# Designing a minibinder against a bacterial thioredoxin

A tryptophan, with a broad ring for packing and an NH for hydrogen bonding, marks this binding site on the thiol reductase thioredoxin of a Deltaproteobacteria bacterium. Every structure here comes from a model, and every effect on binding is predicted from those structures, not measured.

Target sequence: MGIFDWFKAADGVRPAAIRTLPQWQEQVKKAENPVILEVWSDNCPPCRRMVPVLDKVASRYAGRVTVVTVGTDADLALLRMLQVRSTPTVVIYDRGEELGRMVGFRPEGWFHQMIEAEFPSATA

Starting binder: MSRERRERILRRMERLMRRVRRSPDYNIAHAADLRYLLNYYLLRYAGDEEDLRRMNGGEPDEDFYLSGPDPDIRREARRILRELRR

Predicted structure:
């Protein structure tokens, strides 16, 4: 890993952490773009594997798809509403509506292929 | 496999995936699992490393292909692949 890879990661758009139900309402429910929401916990190796994946996805699709994260230390009202039973859980929304969810690690290519197939660019 | 045949199979796959999307039980994450596996199998079979890297934004995650999604999803992907290659 070169020093330029380090700088690139630090300069990119990153997933937004949210903790409260009002934050979810504003950043997910009211979003006009698709949202990828990950629920994660400490002491979770597949969650750690997801960090660089979601960093790259958030940066690559900035302005088209929003990535947010929710730690299991978030407010109880938010965690209860999301109904997550294991981590990592990924929930996919479009214009505030949940289109599906899954549990477990997914590699970067999974997100690229899903986004390009389901949410094509308006200019593409 | 010829480039023309590979491209026909990929187009058939995407038409199938669009029909799955219209299902009342549609789950975008399951469809994404299937798409990811089918593209990997088809491009690996064809030896098309450039397209495989492009779709993944880099090298594919081999561990995910071998043990990633639910075994039922992997079996379903293989069944679909056999049908598409007919």
């Amino acid at each position: 890993m070169g020093i330029f890879d380090w700088f690139k990661a630090a300069d990119g758009v990153r997933p937004a952490a949210i903790r409260t139900l009002p934050q979810w309402q504003e950043q997910v429910k009211k979003a006009e773009n698709p949202v990828i929401l990950e629920v994660w916990s400490d002491n979770c190796p597949p969650c750690r594997r997801m960090v660089p994946v979601l960093d790259k996805v958030a940066s690559r699709y900035a302005g088209r798809v929003t990535v947010v994260t929710v730690g299991t230390d978030a407010d109880l009202a938010l965690l209860r509403m999301l109904q997550v039973r294991s981590t990592p859980t990924v929930v996919i929304y479009d214009r505030g509506e949940e289109l599906g969810r899954m549990v477990g690690f997914r590699p970067e290519g999974w997100f690229h292929q899903m986004i390009e197939a389901e949410f094509p660019s308006a200019t593409a | 496999m010829s480039r023309e045949r590979r491209e026909r199979i990929l187009r058939r796959m995407e038409r199938l995936m669009r029909r799955v999307r219209r299902s009342p039980d549609y789950n975008i994450a399951h469809a994404a699992d299937l798409r990811y596996l089918l593209n990997y199998y088809l491009l690996r079979y064809a030896g098309d490393e450039e397209d495989l890297r492009r779709m993944n934004g880099g090298e594919p995650d081999e561990d995910f292909y071998l043990s990633g999604p639910d075994p039922d999803i992997r079996r379903e992907a293989r069944r679909i692949l056999r049908e598409l290659r007919r």

That tryptophan is the target's W110, and the binder's second helix lies across it. Below, R49 and all residues numbered 92 or higher belong to the target, and the rest to the binder. Each step mutates the baseline, meaning the best design so far.

## The second helix and its flanks

Step 1. What follows from Y26→H, D33→E and M55→I? Loop residue Y26 hydrogen-bonds to E118, D33 on the second helix pairs with R106 and hydrogen-bonds to W110, and M55 on the third rests against Q113.

Prediction: The variant underperforms the baseline in silico and is dropped. E33 keeps the salt bridge but loses the bond to W110, while H26 and I55 only graze the target. These losses may add up.

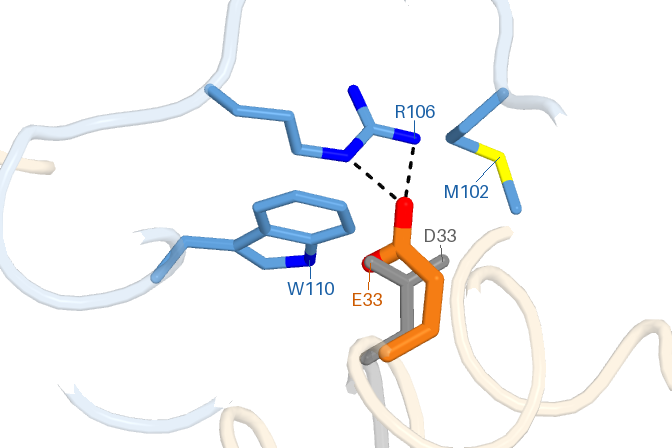
D33→E near M102, R106 and W110, with the old side chain gray, the new one orange and target residues blue. In every panel, a dashed line is a polar contact in that particular model; the text follows the consensus of the predictions, so the two can differ.

Step 2. How about I28→R, R35→Y and N56→S? On the second helix, I28 nestles among I92, L99, G100, M114, E118 and F119, while R35 touches Q113 and A117 and pairs with E118. Loop residue N56 meets G109.

Prediction: Computed performance is about level, so the baseline stays. Y35 retains only Q113 and S56 disengages. R28 keeps the backbone bond to L99 and pairs with E118, perhaps offsetting the lost packing.

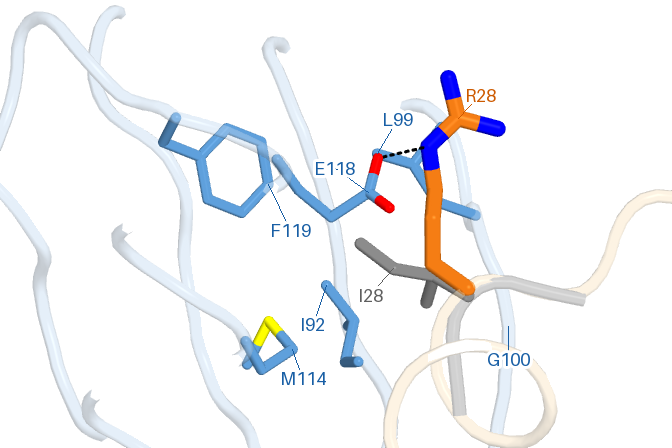
I28→R among I92, L99, M114, E118 and F119.

Step 3. What do Y26→A, D33→P and Y36→L do? Y26 bonds to E118, D33 holds R106 and W110, and the second helix's Y36 covers P107, G109 and W110.

Prediction: This design underperforms by a wide margin in silico, with no reliable placement on the target. Proline may distort the helix, though its effect is not isolated.

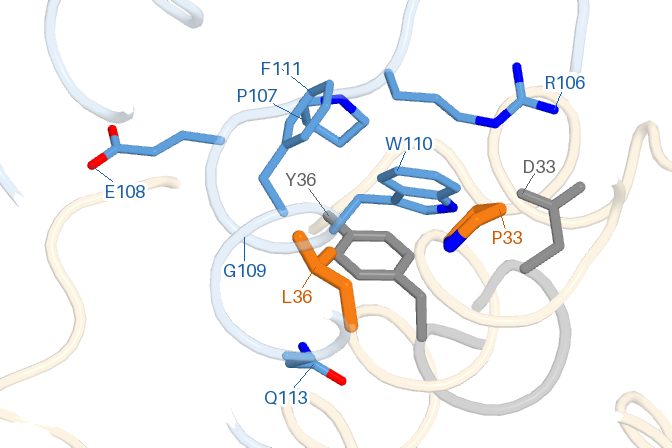
Y36→L and D33→P overlaid on the baseline pose, near R106, P107 and W110.

Step 4. What happens with N27→D, I28→E and R35→E? Loop residue N27 brushes L99 through R101, I28 occupies the hydrophobic patch, and R35 pairs with E118.

Prediction: The variant greatly underperforms in silico, and its position is uncertain. Three new acids plausibly suit neither the nonpolar patch nor the negative E118.

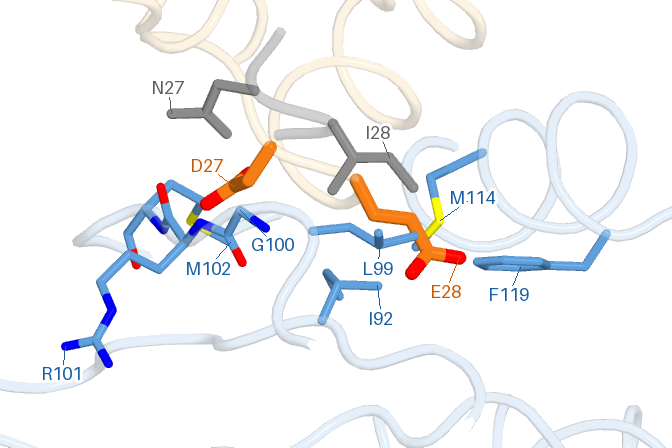
I28→E and N27→D overlaid on the baseline pose, near I92, L99, R101 and F119.

## Around the tryptophan

Step 5. Where do A29→R, A32→R and R35→M lead? Both second-helix alanines touch W110, with A29 also against R101 and M102, and A32 against M114. R35 pairs with E118.

Prediction: The design roughly ties in silico and is not kept. The binder shifts, R29 meets M102, and M35 skims Q113. R32 now pairs with E118, possibly compensating for the bridges lost from R35 and the first helix's R21.

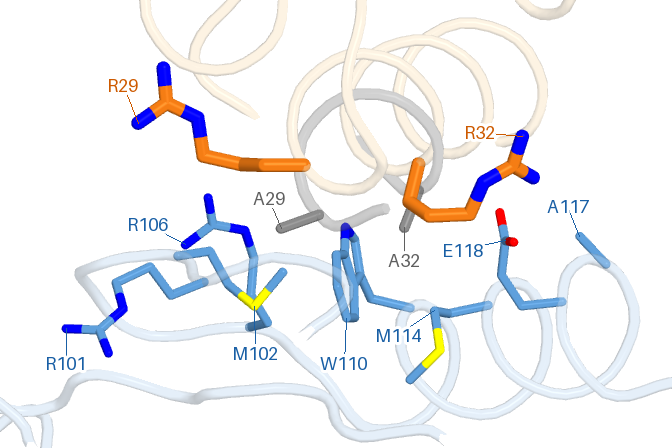
A32→R and A29→R beside M102, W110, M114 and E118.

Step 6. What about A29→T, D33→E and D61→A? A29 and D33 both contact W110, while loop residue D61 pairs with the target's R49 and touches P107.

Prediction: Little changes in silico, and the baseline stands. T29 adds a hydrogen bond to the R101 backbone, E33 holds both R106 and W110, and A61 loses contact. Gains and losses may cancel.

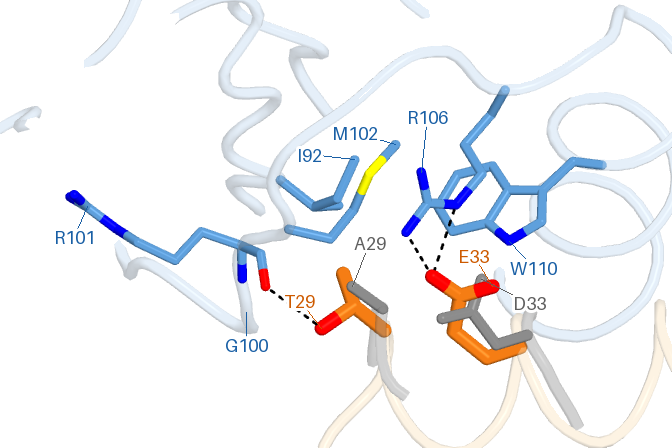
A29→T and D33→E beside R101, M102, R106 and W110.

Step 7. How do D33→E, N39→H and F64→L fare? D33 holds R106 and W110, the second helix's N39 hydrogen-bonds to Q113, and the fourth helix's F64 lies against R106, P107 and W110.

Prediction: Together they underperform in silico. E33 keeps its partners, but H39 touches Q113 without bonding and L64 loses the target. The missing aromatic packing is a plausible cause.

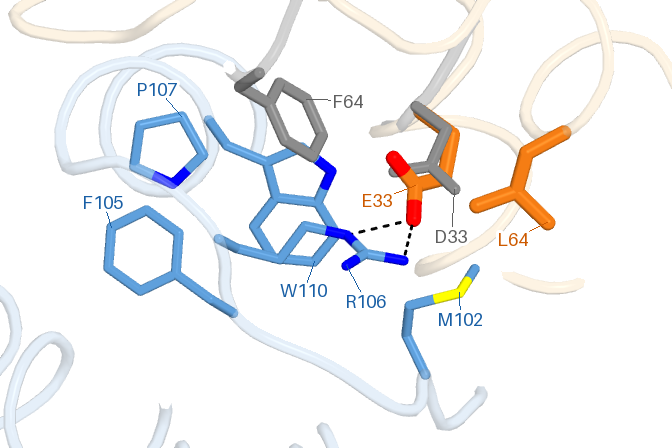
D33→E and F64→L near R106, P107 and W110.

Step 8. What comes of I28→V, A32→Y and D33→E? I28 sits in the hydrophobic patch, A32 faces W110 and M114, and D33 pairs with R106.

Prediction: In silico the variant underperforms severely and yields no trustworthy pose. Since E33 is tolerated in step 6, suspicion falls on the others: valine has less reach, and rigid tyrosine may crowd a spot where flexible arginine fits.

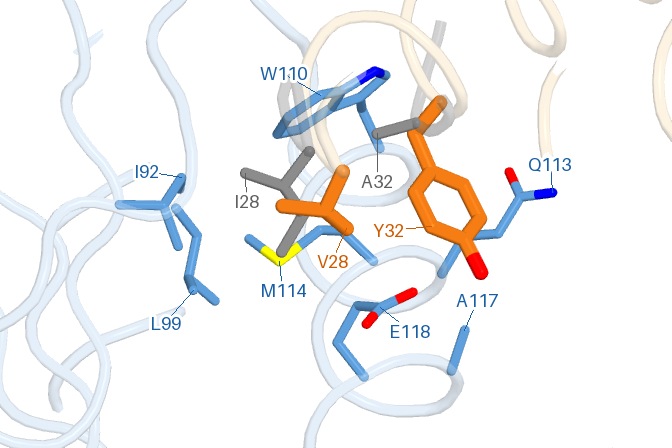
I28→V and A32→Y near I92, L99, W110 and M114.

Step 9. And D33→E, Y36→K and M55→W? D33 and Y36 both engage W110, and M55 touches Q113.

Prediction: This combination also underperforms heavily in silico, without a dependable pose. Losing the ring over P107 and G109 may matter, as may the added bulk at position 55.

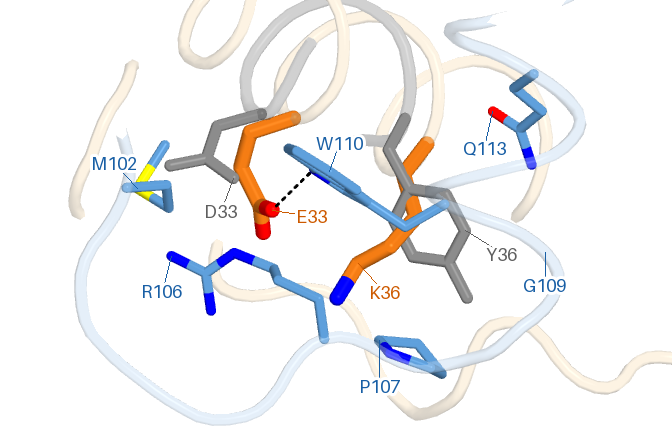
Y36→K and D33→E near R106, P107, G109 and W110.

## Along the target's helix

Step 10. What results from Y26→F, R35→Q and D61→N? Y26 and R35 both engage E118, and D61 pairs with the target's R49.

Prediction: The variant outperforms by a wide margin in silico, and all three mutations enter the baseline. F26 and Q35 barely reach the target, and N61 has no stable contact. Elsewhere, N56 gains a hydrogen bond to E108 and Y65 settles against R106, but with other contacts lost, this does not readily explain so large a gain.

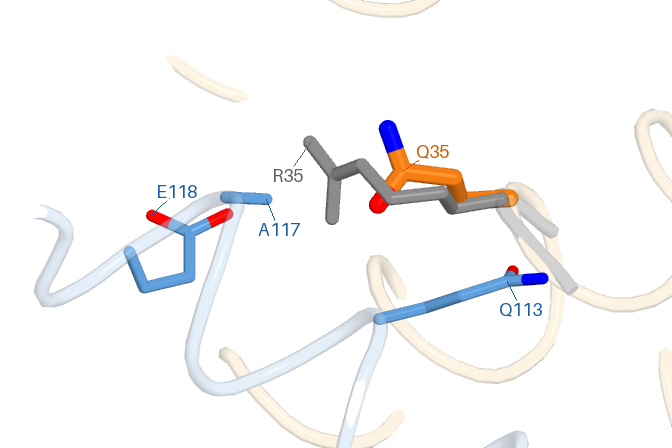
R35→Q beside Q113, A117 and E118.

Step 11. What do A29→S, D33→S and Y36→R bring? All three original residues contact W110, and D33 also pairs with R106.

Prediction: The design sharply underperforms the new baseline in silico and cannot be placed reliably. Changing three neighbors of W110 at once probably removes too much packing and polar support.

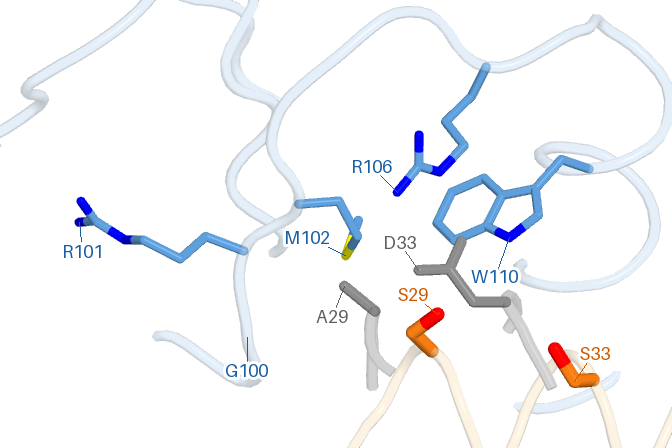
A29→S and D33→S near R101, M102, R106 and W110.

Step 12. How do A32→R, Y36→F and N39→D compare? A32 meets W110 and M114, Y36 covers P107, G109 and W110, and N39 bonds to Q113.

Prediction: They underperform greatly in silico. F36 keeps the ring's contacts and R32 pairs with E118, but D39 hardly reaches Q113, and I28 loses M114 and F119. The loosened hydrophobic patch or the new acid could be responsible.

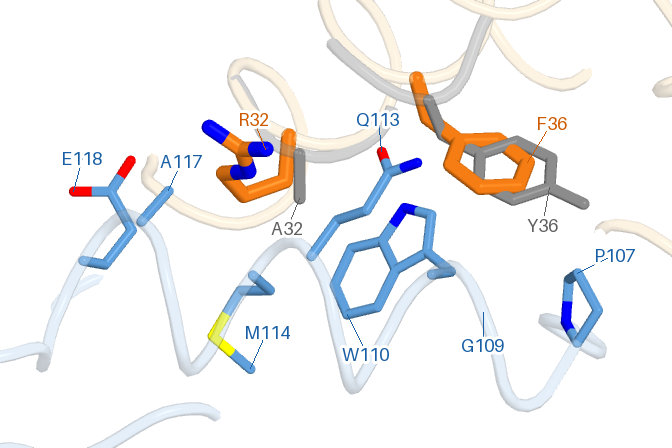
Y36→F and A32→R beside P107, W110, M114 and E118.

Step 13. What follows from D25→N, Q35→R and L43→A? Loop residue D25 and the second helix's L43 make no lasting target contact, and Q35 grazes Q113.

Prediction: This design outperforms in silico and becomes the baseline, carrying all three mutations. R35 regains Q113, A117 and the E118 salt bridge, while N27 settles against G100. The restored arginine is a likely contributor, though the other two may share the credit.

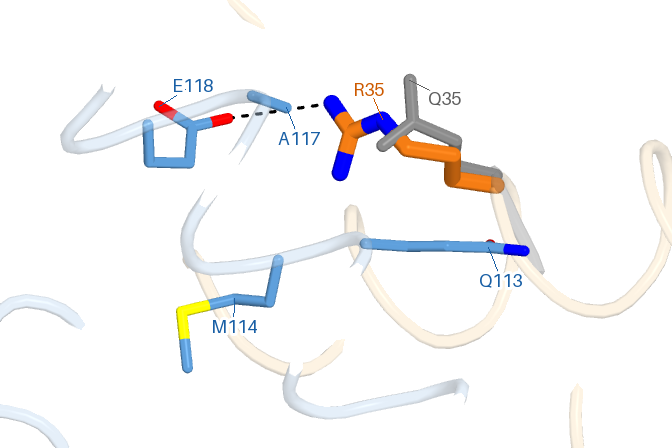
Q35→R beside Q113, M114, A117 and E118.

## The binder's loops and edges

Step 14. What about N61→D, P69→H and P71→E? The first two positions lie in loops and the third in the fifth helix, none steadily touching the target.

Prediction: The variant is on a par in silico and is not adopted. The new residues also stay clear of the target, which probably explains the tie.

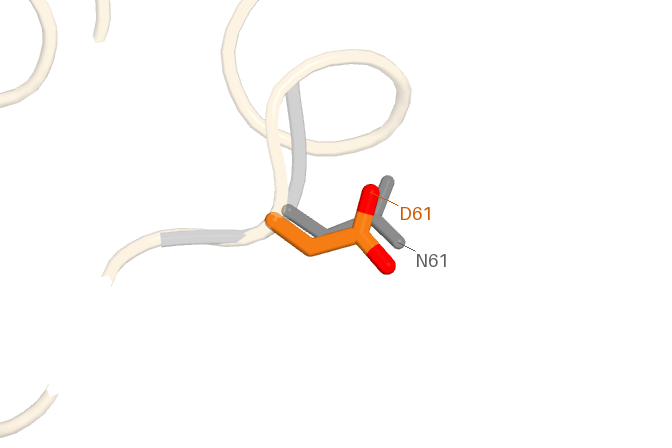
N61→D, with no target residue near enough to draw.

Step 15. Where do F26→Y, H30→Y and D72→E lead? F26 skims L99 and E118, the second helix's H30 brushes R101, and the fifth helix's D72 has no stable target contact.

Prediction: In silico the design about matches the baseline, which stays. Y26 recovers its hydrogen bond to E118, Y30 only brushes R101, and E72 remains unengaged. That bond seems to add little.

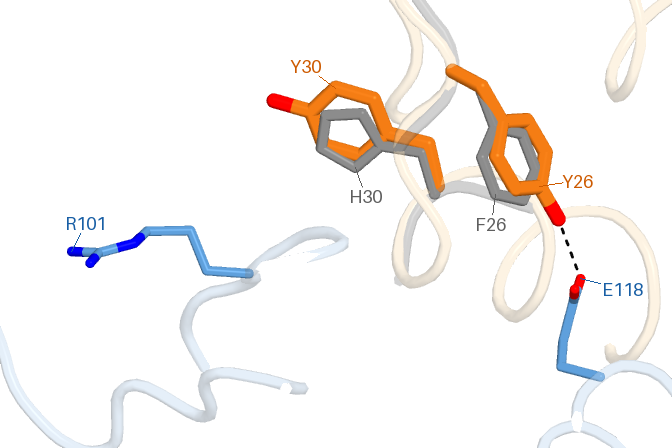
F26→Y and H30→Y near R101 and E118.

Step 16. What happens with N27→Q, N39→D and N56→M? N27 touches G100 and bonds to the R101 backbone, N39 bonds to Q113, and N56 to E108.

Prediction: The variant underperforms steeply in silico. Q27 preserves its contacts, and M56 trades the E108 bond for packing and a backbone bond to G109. D39 barely meets Q113, and R35 loses A117 and E118. As in step 12, an acid at position 39 is a suspect, though never tested alone.

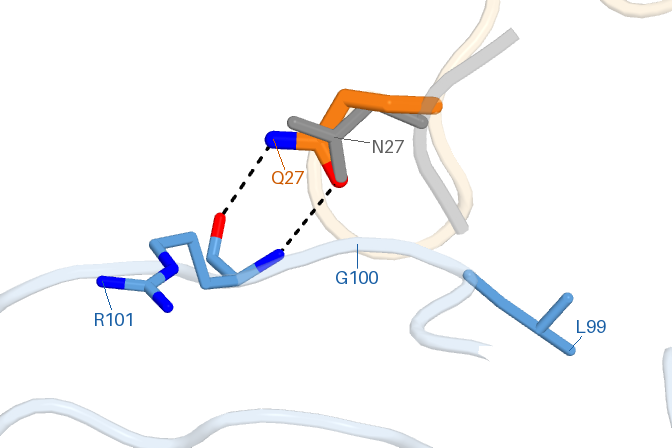
N27→Q beside L99, G100 and R101.

## What the target wants

The best design is that of step 13, which far outperforms the start in silico and has a confidently modelled interface. Its net mutations are D25→N, Y26→F, L43→A and D61→N.

Final binder: MSRERRERILRRMERLMRRVRRSPNFNIAHAADLRYLLNYYLARYAGDEEDLRRMNGGEPNEDFYLSGPDPDIRREARRILRELRR

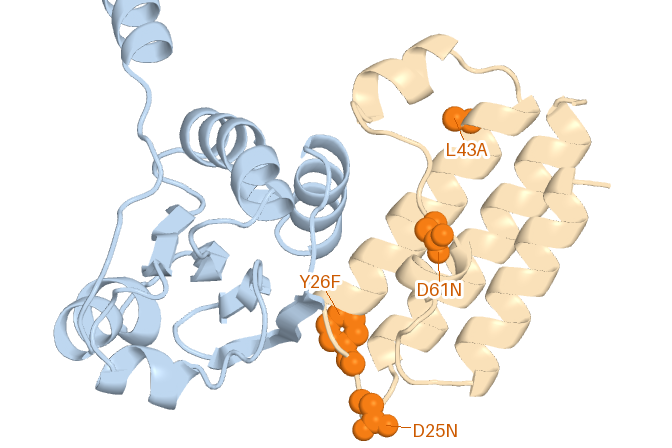
The final complex, with the target pale blue, the binder pale orange and side chains that differ from the start as orange spheres.

The predictions favor an interface carried by the binder's second helix. I28 fills the hydrophobic patch and bonds to the L99 backbone, small A29 and A32 sit against W110, and Y36 covers P107 and G109. An acid at position 33 links R106 and W110, R35 joins R21 in pairing with E118, and neutral N39 bonds to Q113. Around this helix, N27 and N56 supply hydrogen bonds, while aromatic F64 and Y65 lean on R106.

They disfavor combinations that replace Y36 or F64, put proline or serine at position 33 or tyrosine at 32, or place acids at 28, 35 or 39. Arginine at 28 or 32 can be tolerated, depending on its company. Because the mutations always come in groups, each single-position preference remains an inference.